# Minibinder mutations at the interface with a BppU N-terminal domain-containing protein

The target is a BppU N-terminal domain-containing protein from Verrucomicrobia bacterium LW23.

Target sequence: MKLYIDRSSAELLTTEVRVKLGTRIRLDLVFTEGGRPVALKSDATGRLAAKSALVDATYSLDTPSWTPGASAGVYTFIVNVDDPSLIARFTDQPELTFVAEIEWREGGCIYKTPTFRLIVQNRVITE

Starting binder: SKRERLERLIAEVRRAEASGDPAATRRAARRLLREVPSLLQDMPVEDPFFIDVLAIVDRIRKSLRAAAASSQ

All structures and effects described here are a model's predictions, plausible but untested by experiment.

## The binder's helix 3

Q: In helix 3 of the starting binder, Asp58 lies against target Gly34 and Gly35, near the like-charged Asp6. Arg61 touches target Leu13, and Ser70 has no lasting contact. Is predicted binding increased, decreased or unchanged by p.Asp58Gln/p.Arg61Gln/p.Ser70Ala?

A: Greatly increased, making this design the reference, the best so far. Gln58 rests on target Asp6 and hydrogen-bonds to Thr32. Gln61 keeps the Leu13 contact and hydrogen-bonds to the backbone of target Leu12 and Leu13, while Ala70 stays uninvolved. Charge relief and new hydrogen bonds probably both help, though no mutation is isolated.

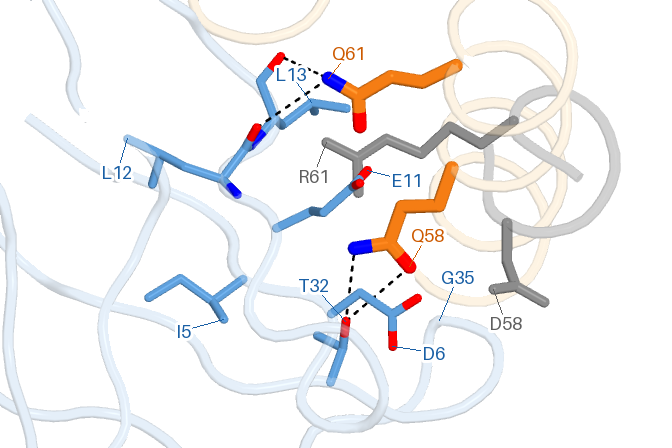
Binder mutations p.Asp58Gln/p.Arg61Gln, with old side chains gray, new ones orange, and target residues including Asp6, Leu13 and Thr32 blue. Each close-up shows one of several predicted models, with close polar atoms joined by dashes; the description keeps to bonds found in a majority of the models.

Q: Binder Gln61 hydrogen-bonds to the target backbone at Leu12 and Leu13. What does p.Gln61Met do to predicted affinity?

A: It lowers it sharply, and the reference stands. The binder has no reliable placement. Methionine is similar in size but lacks the amide, suggesting that this exposed backbone needs a polar partner.

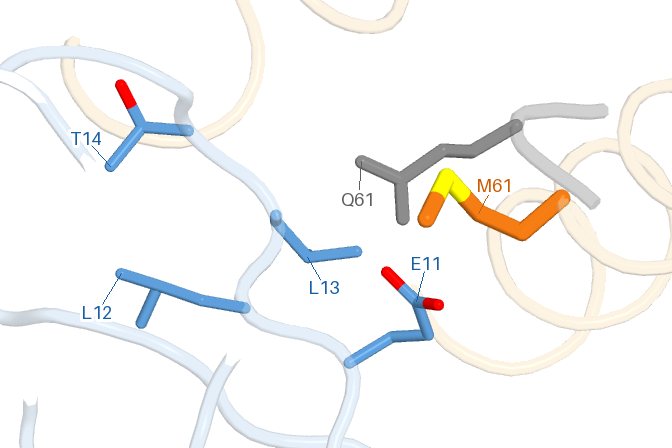
Binder mutation p.Gln61Met near target Glu11, Leu12, Leu13 and Thr14.

Q: Binder Ile51 lies against target Gly35 and Arg36. How does p.Ile51Phe stack up against the reference in predicted binding?

A: Far behind, so Ile51 stays. The model cannot settle on a complex, perhaps because a rigid ring fits poorly so close to the target's loop.

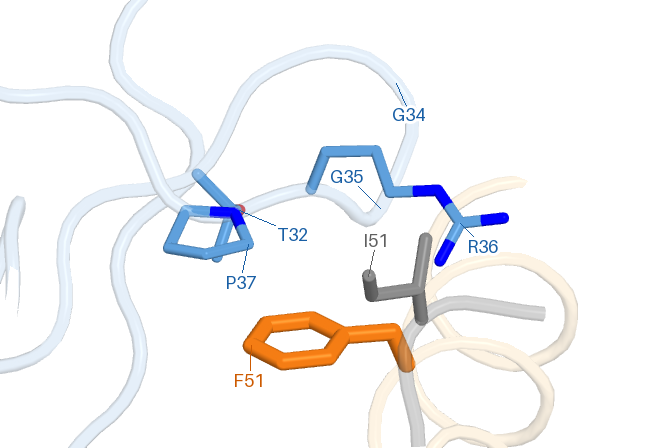
Binder mutation p.Ile51Phe near target Gly35, Arg36 and Pro37.

## The binder's loop and flanking helices

Q: In helix 2, binder Leu33 grazes target Leu13, and Gln41 makes a backbone hydrogen bond to target Lys2. In the following loop, Val45 touches target Val30 and Pro37. Is p.Leu33Gln/p.Gln41Asn/p.Val45Leu predicted to outperform the reference?

A: No, it underperforms and is dropped. Gln33 gains a hydrogen bond to the target's Leu13 backbone, and Asn41 and Leu45 keep the old contacts. However, binder Met43, Glu46 and Arg65 lose hydrogen bonds to target Lys2, Ser71 and Leu12, respectively. Those losses may outweigh the gain.

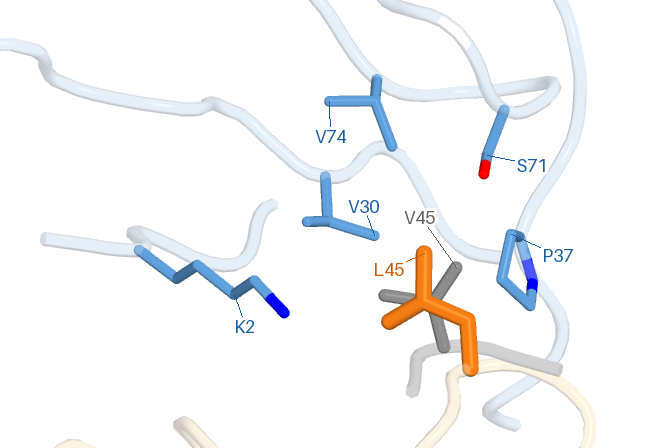
Binder mutation p.Val45Leu near target Lys2, Val30 and Pro37.

Q: Binder Ala55, in helix 3, sits against target Gly34. Is predicted binding increased, decreased or unchanged by p.Ala55Val?

A: Greatly decreased, so Ala55 stays. No dependable binding arrangement emerges. Glycine lets a helix approach closely, and valine's extra methyl groups may prevent that.

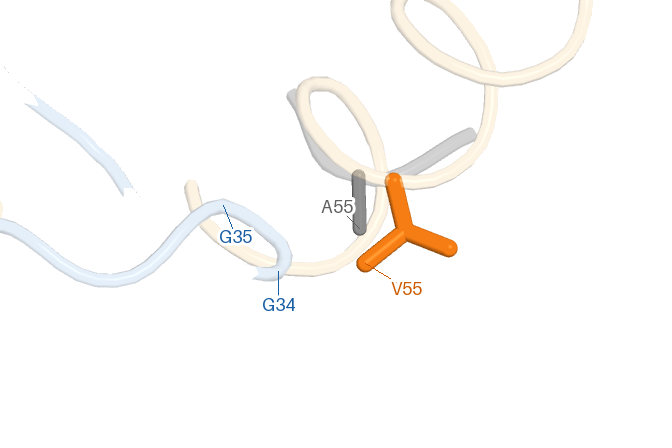
Binder mutation p.Ala55Val, overlaid on the earlier design's pose, near target Gly34 and Gly35.

Q: Binder Leu40 touches target Tyr4, and Glu46 hydrogen-bonds to target Ser71. Arg65, in helix 3, forms a salt bridge with target Glu11 and a hydrogen bond to the Leu12 backbone. What does p.Leu40Arg/p.Glu46Asp/p.Arg65Met do to predicted affinity?

A: It lowers it substantially, and the reference stands. Arg40 still meets Tyr4, but the shorter Asp46 loses Ser71, and Met65 only rests on Glu11. Binder Met43 also loses its bond to target Lys2. The combined loss of polar contacts is a plausible cause.

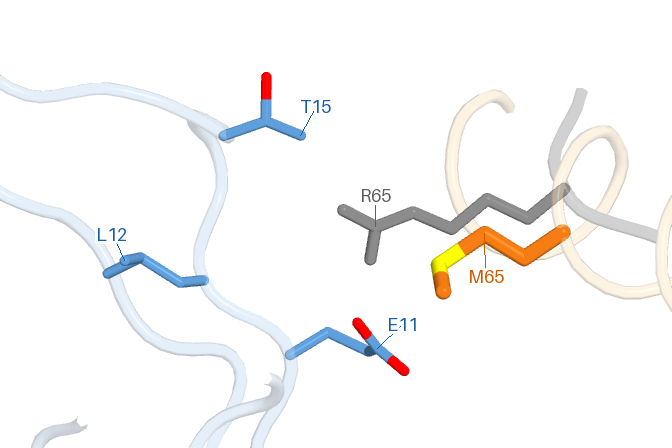
Binder mutation p.Arg65Met near target Glu11, Leu12 and Thr15.

Q: Binder Val45 covers target Val30 and Pro37. How does p.Val45Ala stack up against the reference in predicted binding?

A: Far behind, and it is discarded. The binder's placement becomes uncertain, probably because a lone methyl group cannot fill this nonpolar patch.

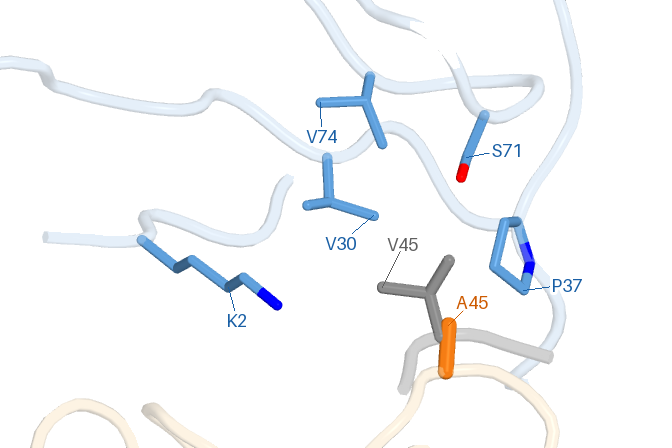
Binder mutation p.Val45Ala near target Val30, Pro37 and Val74.

Q: Binder Val45 touches target Val30 and Pro37; Leu54 touches target Tyr4, Thr32 and Gly35; Gln58 meets target Asp6 and hydrogen-bonds to Thr32. Is p.Val45Asp/p.Leu54His/p.Gln58Ile predicted to outperform the reference?

A: No, it falls far short and is dropped. Without a trustworthy complex, any explanation is chemical inference: two nonpolar contact residues turn polar, while a hydrogen-bonding one turns nonpolar. Any of these could hurt.

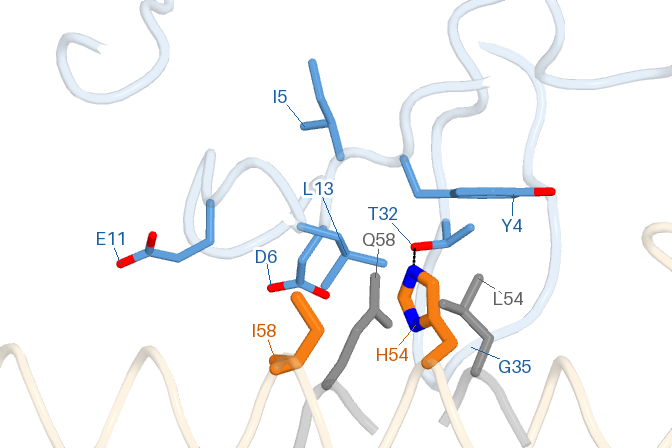
Binder mutations p.Leu54His/p.Gln58Ile near target Tyr4, Asp6, Thr32 and Gly35.

## Around the target's Tyr4, Leu13 and Val30

Q: Binder Phe50, early in helix 3, leans on target Tyr4. Is predicted binding increased, decreased or unchanged by p.Phe50His?

A: Increased, and this becomes the reference. His50 keeps the Tyr4 contact and adds a hydrogen bond to it. Binder Val45 reaches target Val74, although binder residues 54, 55 and 58 each lose a contact. The hydrogen bond may help, or a smaller side chain may simply fit better.

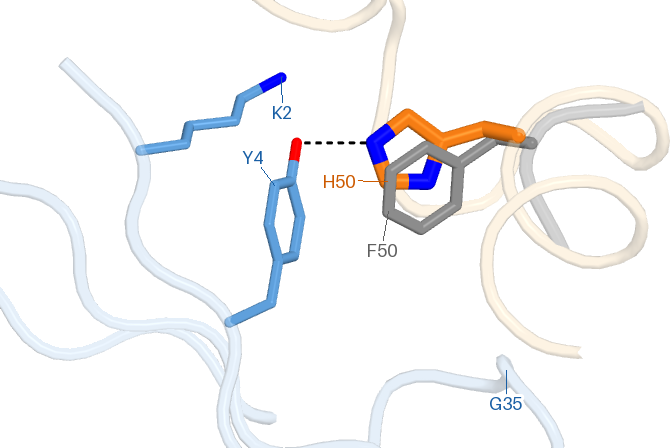
Binder mutation p.Phe50His near target Lys2, Tyr4 and Gly35.

Q: Binder Val36, in helix 2, only brushes target Leu13. What does p.Val36Thr do to predicted affinity?

A: It raises it, and Thr36 joins the reference. Both Thr36 and binder Pro37 now rest on target Leu13, His50 hydrogen-bonds to target Lys2, and Gln58 regains target Asp6. The helix may seat better, but the contacts reveal no role for the hydroxyl itself.

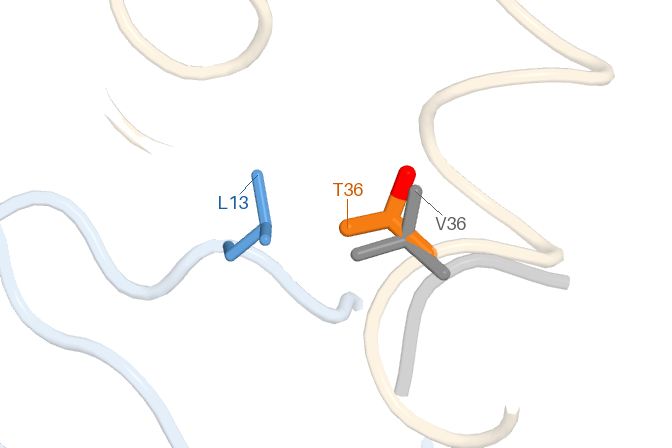
Binder mutation p.Val36Thr near target Leu13.

Q: Binder Val45 now touches target Val30, Pro37 and Val74. How does p.Val45Lys stack up against the reference in predicted binding?

A: Far behind, so Val45 stays. The model finds no convincing placement. A long, charged side chain probably suits this nonpolar patch poorly, especially with target Lys2 nearby.

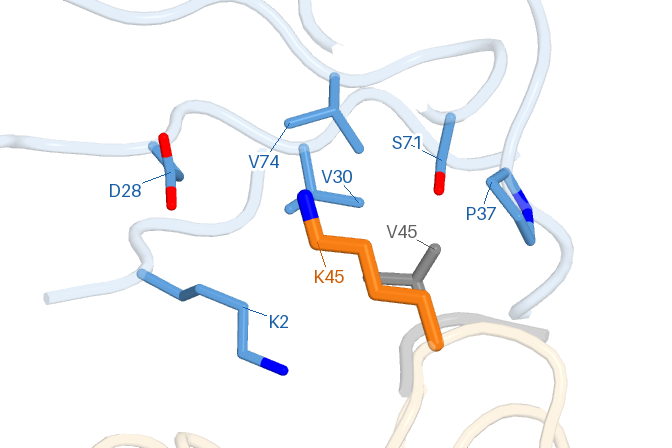
Binder mutation p.Val45Lys, overlaid on the earlier design's pose, near target Lys2, Val30, Pro37 and Val74.

## The target's N-terminal strand and neighboring residues

Q: Binder Leu40, Gln41 and Met43 all make backbone hydrogen bonds to target Lys2. Leu40 also touches target Tyr4, and Gln41 touches target Met1. Gln58 meets target Asp6 and bonds to Thr32. Is p.Leu40Ile/p.Gln41Ser/p.Met43Ala/p.Gln58Val predicted to outperform the reference?

A: No, it does much worse and is dropped. Ser41 and Ala43 keep their backbone bonds, but Ile40 and His50 lose their bonds to Lys2, and the Met1 contact disappears. Val58 touches Asp6 but cannot bond to Thr32. A new salt bridge from binder Lys62 to Asp6 apparently fails to compensate.

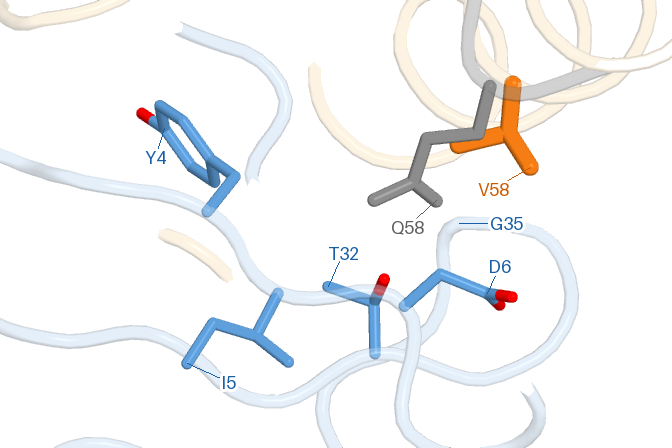
Binder mutation p.Gln58Val near target Tyr4, Asp6 and Thr32.

Q: Binder Gln41 touches target Met1 and bonds to Lys2, Val57 touches target Leu13, and Arg65 pairs with target Glu11. Is predicted binding increased, decreased or unchanged by p.Gln41Glu/p.Val57Ala/p.Arg65Tyr?

A: Essentially unchanged, so the reference stands. Glu41 hydrogen-bonds to the Met1 backbone instead, Ala57 still reaches Leu13, and Tyr65 rests on Glu11. The salt bridge seems dispensable here, though opposing effects could cancel.

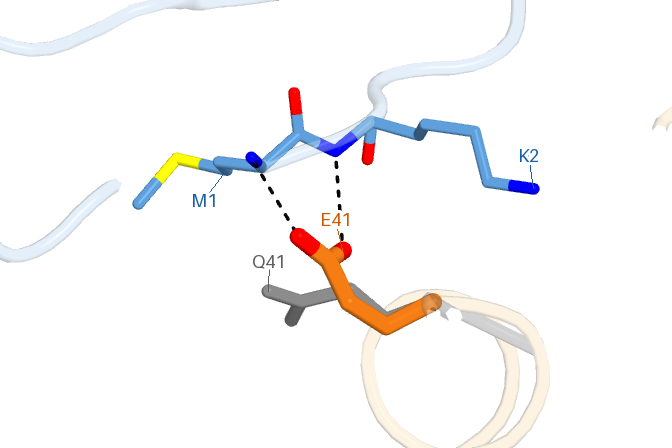
Binder mutation p.Gln41Glu near target Met1 and Lys2.

Q: Binder Leu33 grazes target Leu13, and Val45 covers target Val30, Pro37 and Val74. His50 hydrogen-bonds to target Lys2 and Tyr4, and Arg65 pairs with target Glu11. What does p.Leu33Val/p.Val45Ile/p.His50Val/p.Arg65Lys do to predicted affinity?

A: It raises it, and all four mutations enter the reference. Ile45 keeps Val30 and Pro37, trading Val74 for Lys2 and Tyr4. Val50 hardly reaches Tyr4, Val33 remains marginal, and Lys65 preserves the salt bridge. Isoleucine may exploit room freed at position 50, though it is not tested alone. Histidine's hydrogen bonds appear unnecessary in this combination.

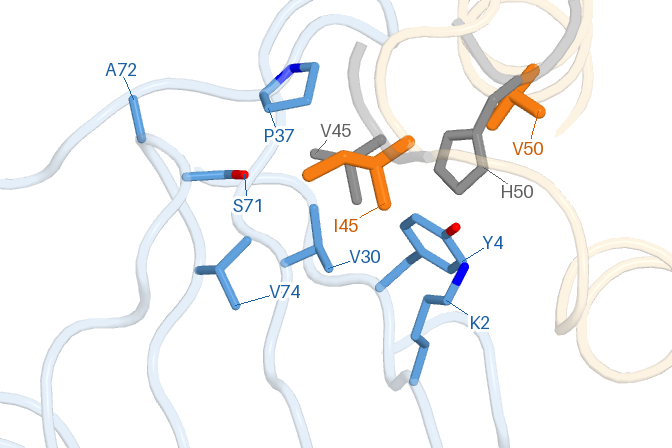
Binder mutations p.Val45Ile/p.His50Val near target Lys2, Tyr4, Val30 and Pro37.

Q: Binder Leu54 lies across target Tyr4 and Gly35. How does p.Leu54Gln stack up against the reference in predicted binding?

A: Behind it, so Leu54 stays. Gln54 touches the same residues but gains no hydrogen bond, so it probably pays for burying a polar group.

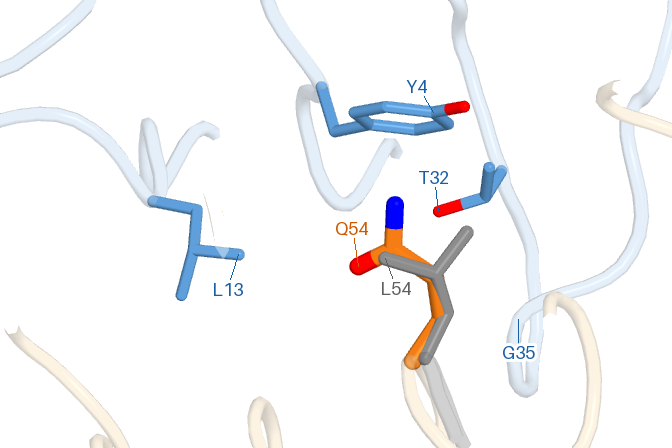
Binder mutation p.Leu54Gln near target Tyr4, Thr32 and Gly35.

Q: Binder Thr36 and Val57 touch target Leu13, Glu46 skims target Ser71, and Lys62 skims target Ser8 and Ser9. Is p.Thr36Val/p.Glu46Asp/p.Val57Leu/p.Lys62Leu predicted to outperform the reference?

A: No, it trails badly and is discarded. Leu57 keeps Leu13, but Val36, Asp46 and Leu62 make no lasting contact. Binder Pro37 leaves Leu13, and Gln58 and Gln61 lose their bonds to target Thr32 and Leu12. Reversing the helpful threonine mutation probably contributes, and the bulkier Leu57 may displace helix 3.

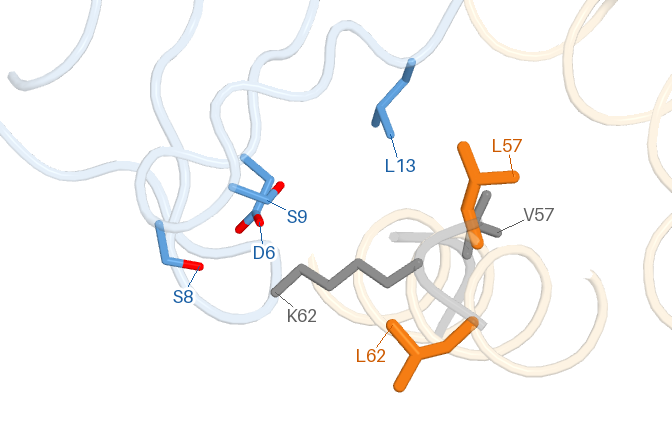
Binder mutations p.Val57Leu/p.Lys62Leu near target Asp6, Ser8, Ser9 and Leu13.

## What this target wants from a binder

The best design carries p.Leu33Val/p.Val36Thr/p.Val45Ile/p.Phe50Val/p.Asp58Gln/p.Arg61Gln/p.Arg65Lys/p.Ser70Ala. It is predicted to bind far better than the starting design, with a confidently modelled interface.

Final binder: SKRERLERLIAEVRRAEASGDPAATRRAARRLVRETPSLLQDMPIEDPFVIDVLAIVQRIQKSLKAAAAASQ

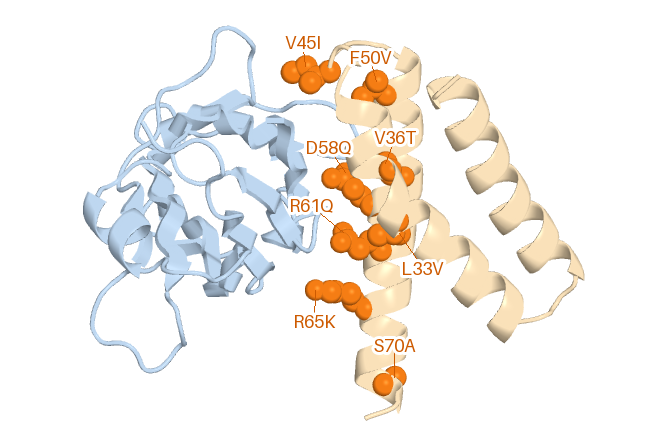
The final complex, with the target pale blue, the binder pale orange, and side chains that differ from the start as orange spheres.

The predictions favor a branched nonpolar residue, isoleucine or valine, at binder position 45 over target Val30 and Pro37, and leucine at 54 against target Tyr4 and Gly35. Position 50 does well with something smaller than phenylalanine. Around target Leu13, they favor Thr36 alongside Pro37 and a compact residue at 57.

The favored polar contacts are binder Gln58 to target Thr32, Gln61 to the target's Leu12 backbone, and backbone bonds from binder residues 41 and 43 to target Lys2, with Leu40 beside them on target Tyr4. Lys65 complements target Glu11, though that salt bridge appears optional.

The predictions disfavor extra bulk at binder positions 51 and 55, alanine or a charge at 45, polar residues at 54, and methionine at 61. On the evidence of combined mutations only, they also disfavor acidic or nonpolar residues at 58 and aspartate at 46.